Client: I want a nanobody against a type II toxin-antitoxin RelE/ParE family toxin from Pseudonocardiales. What chemical problem does the site pose?

Consultant: It mixes a strand whose backbone needs hydrogen-bond partners with helices that carry both hydrophobic and acidic side chains. A binder has to cover the greasy parts without leaving the polar groups buried and unpaired. All structures and mutation effects here are inferred from computer predictions, not measured.

Client: The target sequence is: MYRVVTYPEASDQIDELPPHLLGDYARALDVLAAAPWDGPPHNANNPDAEVRRWLFGPLGVGQVLYLVLEREREVHVLRVVWLELPDD

The starting nanobody is: QVQLQESGGGLVQPGGSLRLSCAASGSISSKFIVGWYRQTPGNQRELVATITSRGYTDYADSLKGRFTISRENAENTVYLQMNSLKPEDTAIYYCKYWPLIYGPGGGIYWGQGTQVTVSS

The predicted pose of the binder on its target:
Amino acid sequence: MYRVVTYPEASDQIDELPPHLLGDYARALDVLAAAPWDGPPHNANNPDAEVRRWLFGPLGVGQVLYLVLEREREVHVLRVVWLELPDD
Amino acid sequence: QVQLQESGGGLVQPGGSLRLSCAASGSISSKFIVGWYRQTPGNQRELVATITSRGYTDYADSLKGRFTISRENAENTVYLQMNSLKPEDTAIYYCKYWPLIYGPGGGIYWGQGTQVTVSS
Repeated sequence: MYRVVTYPEASDQIDELPPHLLGDYARALDVLAAAPWDGPPHNANNPDAEVRRWLFGPLGVGQVLYLVLEREREVHVLRVVWLELPDD
Repeated sequence: QVQLQESGGGLVQPGGSLRLSCAASGSISSKFIVGWYRQTPGNQRELVATITSRGYTDYADSLKGRFTISRENAENTVYLQMNSLKPEDTAIYYCKYWPLIYGPGGGIYWGQGTQVTVSS
């Protein structure tokens, strides 16, 4: 298991996360704590980079941007963003 | 550090109710997420409900309407009210605390679990 650490910017973003995405976000972090390298690289031109992204929520509207520190066995959550979809 | 203690589990008949408690002690963050999970033998832990330090909640779709997560602001305690219990709700229930901080005390914390058994 990796230790998950939340950067101040991500903490503020998660604090504003819409309630309907909250469960999906929690599940995403469970996966990141177990297998953080399964997420695609943030920069496709550098696929081995430690900065990665993980999609969550309906239609993949949410994204966790995170850093893997393998030596430390840590995942640093850098940003959490999402698209606001119209109610329909 | 943070320690979590679940309580309130037990044996109950189908249709009954239980209230689980997750008491946190130690250095509690002002920003956090708490989740209730459950696990049956041979399966992975399943997320049941979540609540944030701001009081926002979310539930697994299959449990919506039967389970309610809440927190007591003054006591660092999160509750799971389980109503209309069914035999398939039989599991070990765990709470998970997730401080939303960078510094010391960051990470993910789990309780040791409390058994809920729903049986006629």

Numbering runs sequentially along each chain, with no antibody scheme. What does Thr57 to Pro do in the binder's CDR2?

Consultant: Predicted affinity decreases. Thr57 only grazes target Pro19 and Leu22, yet with proline the binder has no reliable placement. Proline removes a backbone NH and restricts the chain, so it may distort CDR2. The parent sequence, meaning the best design so far, stays as it is.

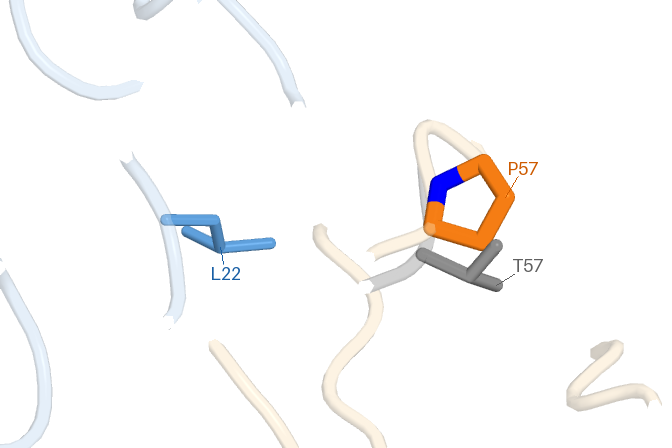
Thr57 to Pro near target Leu22, with the old side chain in gray, the new one in orange and the target in blue. Only one of the repeated predictions is pictured each time, with dashes for its possible hydrogen bonds; some don't hold up in repeat predictions, and the text doesn't count them.

Client: And Tyr56 to Ser, next door?

Consultant: Here predicted affinity increases, and Ser56 enters the parent sequence. Tyrosine rests against target Pro19, whereas serine hardly reaches Pro19 or Leu22. Elsewhere, the backbone of binder Pro104 gains a hydrogen bond to target Arg3, and binder Lys31 stops leaning on target Asp15. The large ring may cost more to accommodate than its contact repays.

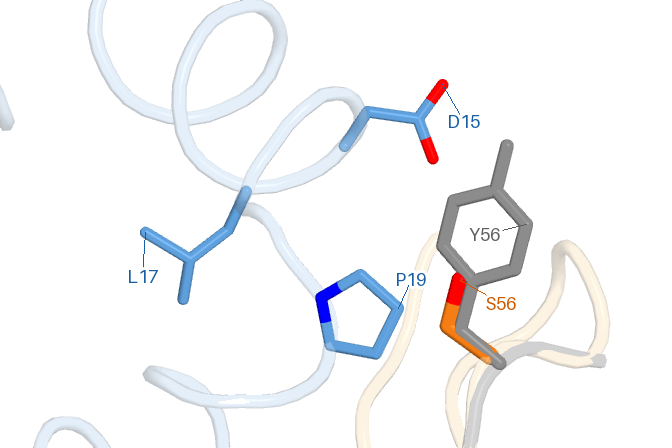
Tyr56 to Ser, with target Asp15, Leu17 and Pro19.

Client: What about Val34 to Met in CDR1?

Consultant: It decreases predicted affinity and is dropped. Neither side chain keeps in contact with the target, so the interface doesn't explain the loss.

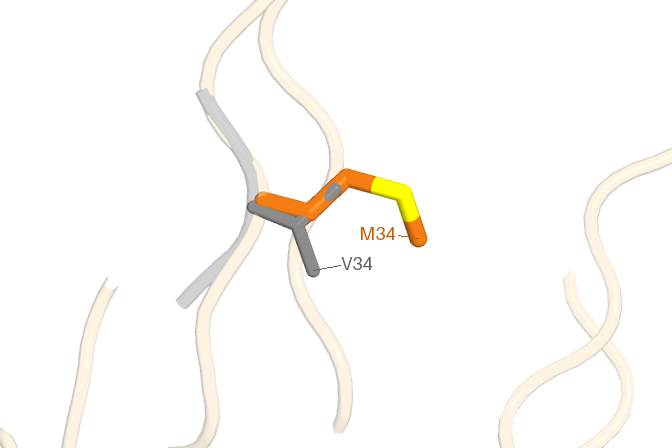
Val34 to Met, with no target residue near enough to show.

Client: Suppose a candidate combines Ser30 to Lys in CDR1 with Ile101 to Thr in CDR3?

Consultant: Predicted affinity is about level, so neither is kept. Position 30 stays off the target, and position 101 hydrogen bonds to target Thr6 backbone to backbone, which either residue can do. Binder Lys31 regains its packing against target Asp15, to no evident benefit.

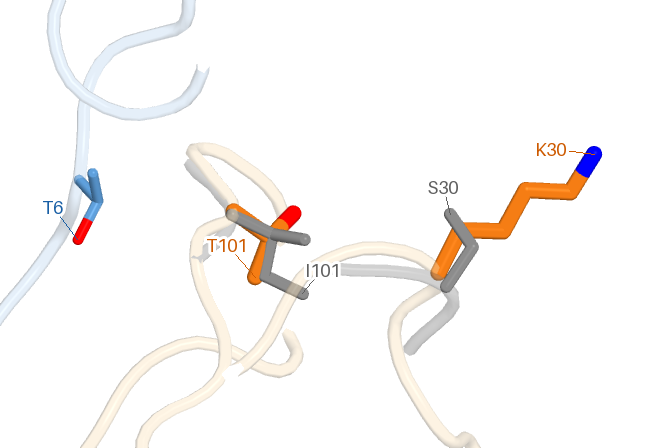
Ile101 to Thr and Ser30 to Lys, with target Thr6.

Client: And Ile101 to Thr with Gly106 to Ala, both in CDR3?

Consultant: This pair increases predicted affinity, and both carry forward. Thr101 keeps the backbone bond to target Thr6. Ala106 keeps glycine's backbone bond to target Arg3 and adds a methyl group against target Val5. Binder Lys31 again meets target Asp15, while binder Pro104 loses its bond to Arg3. The new hydrophobic contact is a plausible cause, though this candidate doesn't separate the mutations.

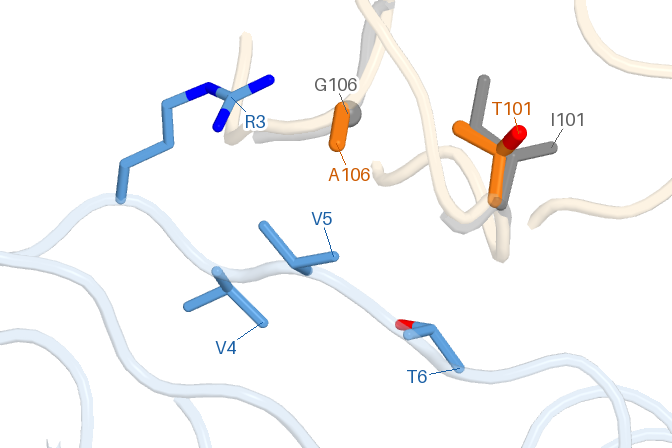
Gly106 to Ala and Ile101 to Thr beside target Arg3, Val4, Val5 and Thr6.

Client: What happens with Ser56 to Tyr plus Thr101 to Gly?

Consultant: Predicted affinity decreases sharply, and the parent sequence stands. Tyr56 returns to target Pro19, and Gly101 still bonds to the Thr6 backbone, so the contacts show no obvious damage. Tyrosine has already fared worse than serine here, and glycine may loosen CDR3, but their shares of the loss are unknown.

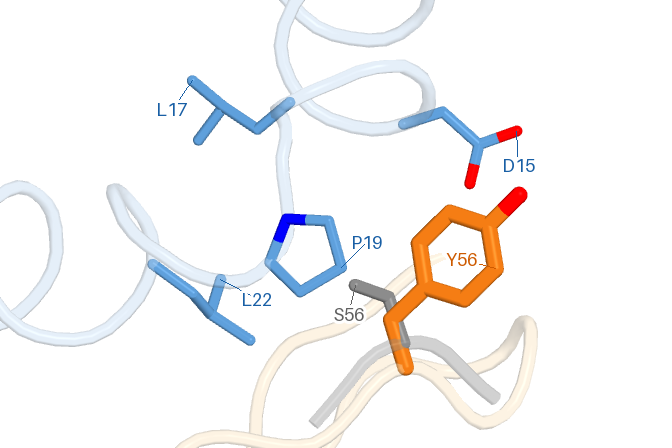
Ser56 to Tyr, with target Asp15, Leu17, Pro19 and Leu22.

Client: How about Thr57 to Ile in CDR2 with Leu100 to Gly in CDR3?

Consultant: There is a large decrease in predicted affinity, and no trustworthy bound arrangement emerges. In the parent sequence, Leu100 lies against target Ser11 and Ile14, and its backbone hydrogen bonds to Ser11. Glycine would remove that hydrophobic cover and add flexibility. Ile57 may also contribute, despite threonine's marginal contact. Both are discarded.

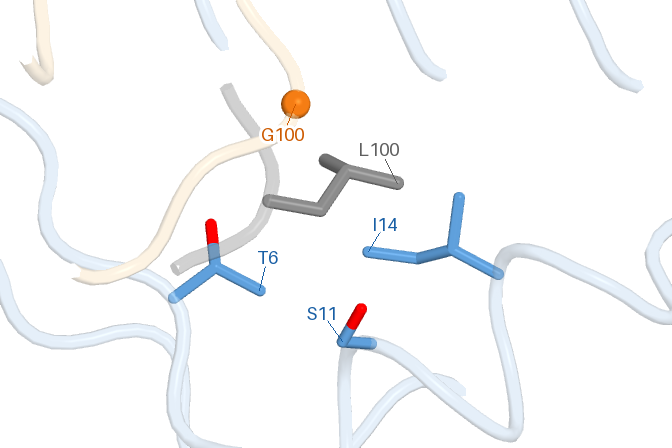
Leu100 to Gly, with target Thr6, Ser11 and Ile14.

Client: What does Ser30 to Lys do alone?

Consultant: Predicted affinity is essentially unchanged, so Ser30 stays. Neither residue engages the target steadily, and the added charge appears to find no partner. Binder Leu100 picks up a contact with target Thr6 without shifting the result.

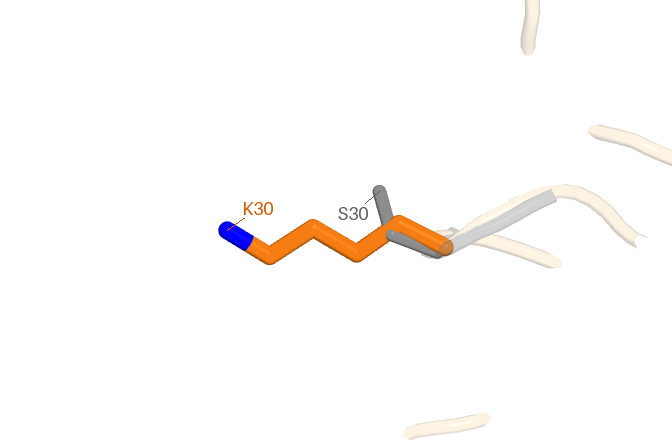
Ser30 to Lys, with no target residue within drawing range.

Client: And Lys96 to Tyr, at the base of CDR3?

Consultant: Predicted affinity decreases steeply, and the mutation is rejected. Lys96 forms a salt bridge with Asp30 on a target helix. Tyr96 instead touches target Leu83, with the nanobody bound in a different way. A neutral ring cannot replace that charge pairing, which may help hold the binder in position.

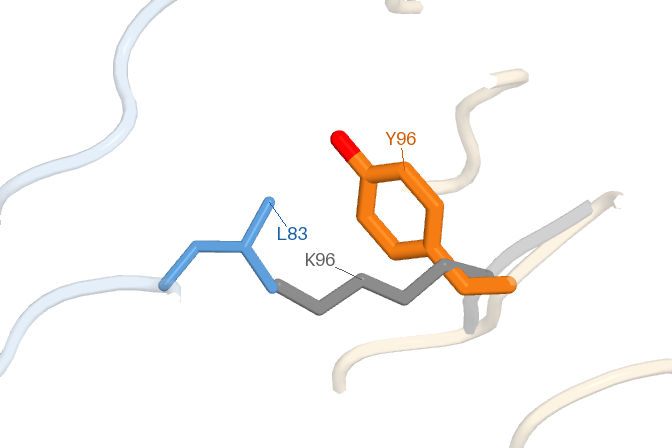
Lys96 to Tyr near target Leu83, with the old binder laid onto the new pose.

Client: What about Phe32 to Tyr together with Val34 to Met in CDR1?

Consultant: Together they increase predicted affinity, and both join the parent sequence. Neither position holds a target contact before or after. However, binder Lys31 gains a salt bridge to target Asp15, and binder Trp98 gains hydrogen bonds to target Asp30 and the Ala26 backbone, while binder Leu100 loses its packing against target Ser11. An indirect adjustment of the loops could account for this. Met34 alone is unfavorable in an earlier parent sequence, so the gain may depend on Tyr32 or on the combination.

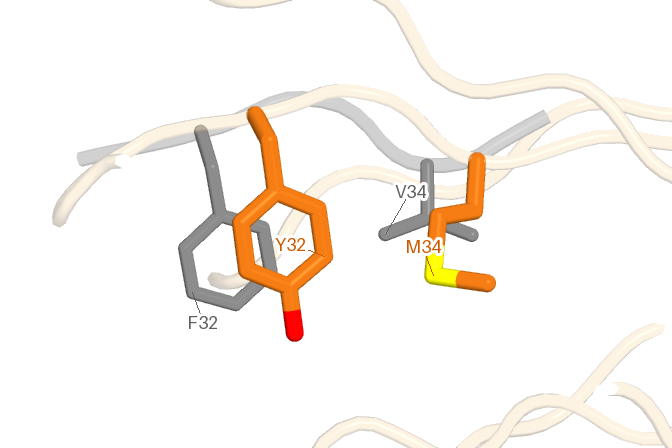
Phe32 to Tyr and Val34 to Met, with no target residue close enough to appear.

Client: How does Thr52 to Asp in CDR2 fare?

Consultant: Predicted affinity holds roughly steady, and Thr52 remains. Either residue sits against target Leu22. With aspartate, binder Arg54 loses a salt bridge to target Asp15, and binder Asp58 and Tyr102 lose packing against target Leu22 and Tyr7, respectively. The contacts don't reveal why this costs so little.

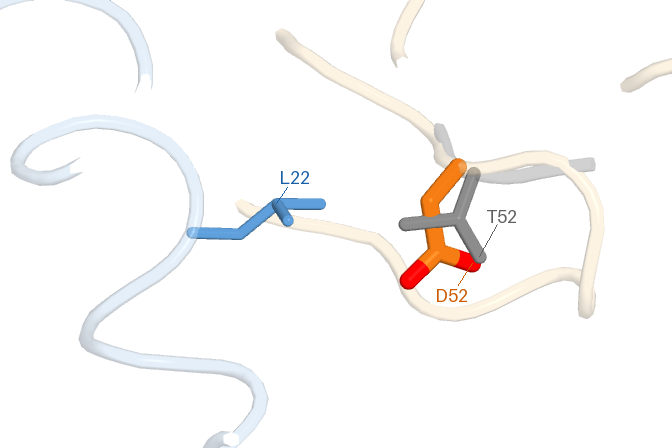
Thr52 to Asp beside target Leu22.

Client: And Pro99 to Ser with Ile108 to Gln in CDR3?

Consultant: The result is an increase in predicted affinity, so both are adopted. Ile108 leans on target Leu29, whereas Gln108 hydrogen bonds to the backbone of target Tyr2 and Val4. An amide can both donate and accept hydrogen bonds, which suits exposed backbone. Pro99 only brushes target Val4, Thr6 and Leu29, and Ser99 only Thr6. Binder Trp98 gives up its recently gained hydrogen bonds. Glutamine offers the more visible explanation, but removing proline may also relax the loop.

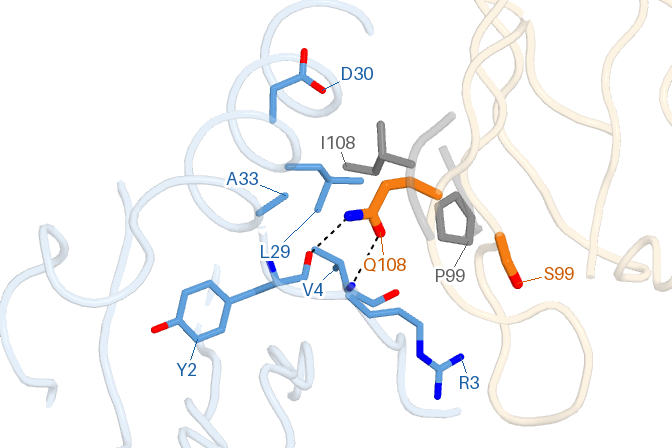
Ile108 to Gln and Pro99 to Ser, with target residues including Tyr2, Val4 and Leu29.

Client: What about Asp58 to Glu in CDR2?

Consultant: Predicted affinity decreases, so Asp58 is retained. Aspartate fits against target Pro19, His20 and Leu22 and hydrogen bonds to the Gly23 backbone. Glutamate keeps that bond and the His20 contact but loses the others. With the charge unchanged, the extra methylene probably spoils a close fit.

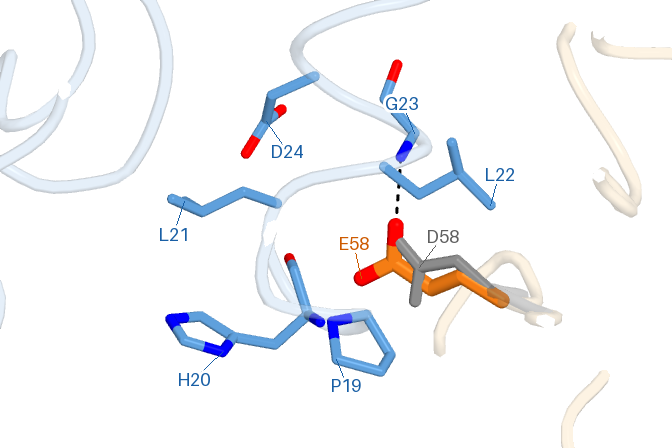
Asp58 to Glu beside the target stretch from Pro19 to Asp24.

Client: Suppose Lys31 to Arg in CDR1 comes with Leu100 to Pro in CDR3?

Consultant: That candidate greatly decreases predicted affinity and is set aside, with no dependable model of its complex. Lys31 normally pairs with target Asp12 and Asp15 and hydrogen bonds to Ser11, while Leu100 covers target Ile14 and bonds to Ser11 through its backbone. Proline could disrupt that backbone geometry, and arginine's broader tip may fit poorly. Either or both could be responsible.

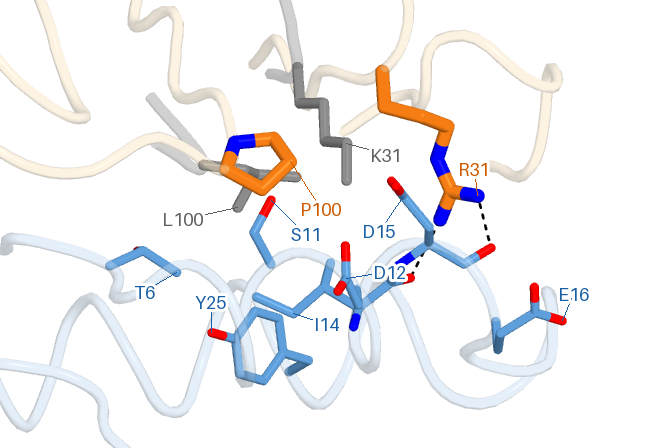
Lys31 to Arg and Leu100 to Pro, with target residues including Ser11, Asp12, Ile14 and Asp15.

Client: What does Ser56 to Ile do?

Consultant: It leaves predicted affinity about where it is, and Ser56 stays. Isoleucine makes firmer contact with target Pro19, while binder Arg54 loses its packing against target Asp15. Since neither isoleucine nor tyrosine beats serine, covering Pro19 from here seems to offer little net gain.

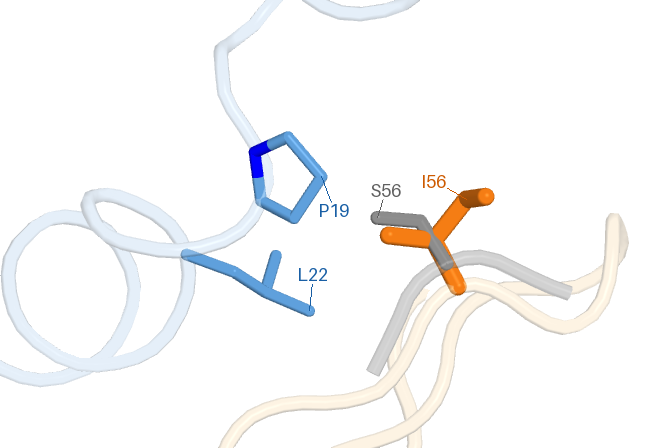
Ser56 to Ile, with target Pro19 and Leu22.

Client: And Lys96 to Arg?

Consultant: There is no appreciable change in predicted affinity, so Lys96 remains. Arginine preserves the salt bridge to target Asp30. Set beside the tyrosine result, this suggests that positive charge matters more here than exact shape.

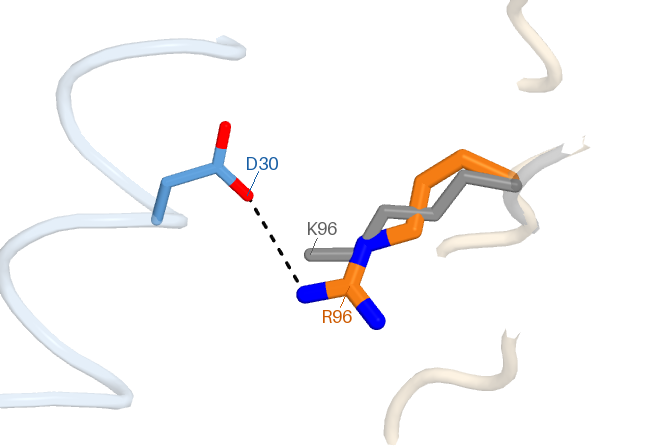
Lys96 to Arg beside target Asp30.

Client: How about Thr50 to Ser in CDR2 with Thr101 to Lys in CDR3?

Consultant: Predicted affinity decreases by a wide margin, and neither is kept. Ser50 still meets target Leu22, and Lys101, like threonine, only skims target Thr6 and Ser11. Elsewhere, binder Gly107 loses its backbone pairing with target Val4 and binder Asp58 loses contact with target His20, although binder Arg54 gains a bond to the target's Asp15 backbone. Disturbed strand pairing may matter, but the loss can't be assigned to either mutation.

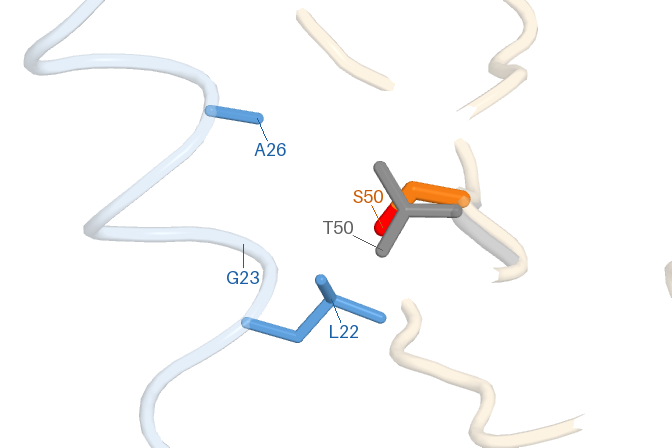
Thr50 to Ser, with target Leu22, Gly23 and Ala26.

Client: Which design comes out best overall?

Consultant: The one carrying Phe32 to Tyr, Val34 to Met, Tyr56 to Ser, Pro99 to Ser, Ile101 to Thr, Gly106 to Ala and Ile108 to Gln. Its predicted affinity is far above that of the start, and its interface is modelled with confidence.

Its sequence is: QVQLQESGGGLVQPGGSLRLSCAASGSISSKYIMGWYRQTPGNQRELVATITSRGSTDYADSLKGRFTISRENAENTVYLQMNSLKPEDTAIYYCKYWSLTYGPGAGQYWGQGTQVTVSS

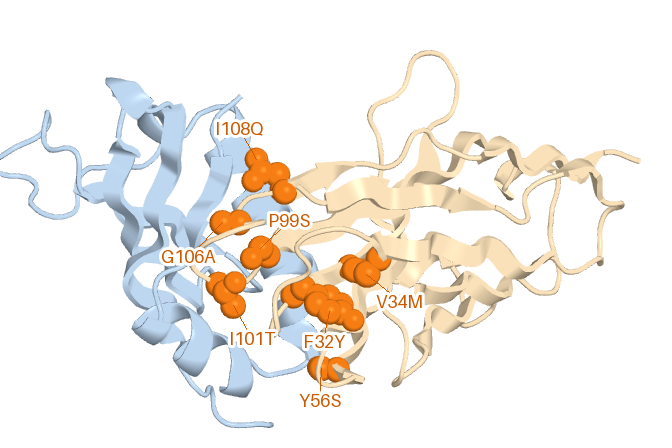
The final complex, with the target in pale blue, the binder in pale orange and side chains that differ from the start as orange spheres.

Client: So what does this target want from a binder?

Consultant: The predictions favor a CDR3 that pairs with the target strand, with the backbones of binder Tyr102 and Gly107 bonding to target Thr6 and Val4. They favor designs with a small hydrophobic side chain at 106 against target Val5 and an amide at 108 reaching the target backbone, though each arrives with a companion mutation.

On the helices, they favor positive charges facing the acids: binder Lys31 at target Asp12 and Asp15, Arg54 at Asp15, and lysine or arginine at 96 opposite Asp30, which binder Tyr37 also hydrogen bonds. Nonpolar cover comes from binder Ile33, Thr50 and Thr52 around target Leu22, Leu47 at Gly23 and Arg27, Trp98 at Ala26 and Leu29, and Leu100 at Ile14. In CDR2, the short aspartate is preferred at 58, and serine or isoleucine suits 56.

The predictions argue against tyrosine at 56 or 96, proline at 57 and glutamate at 58. Glycine or proline at 100 and glycine or lysine at 101 also look risky, although that evidence comes only from paired mutations.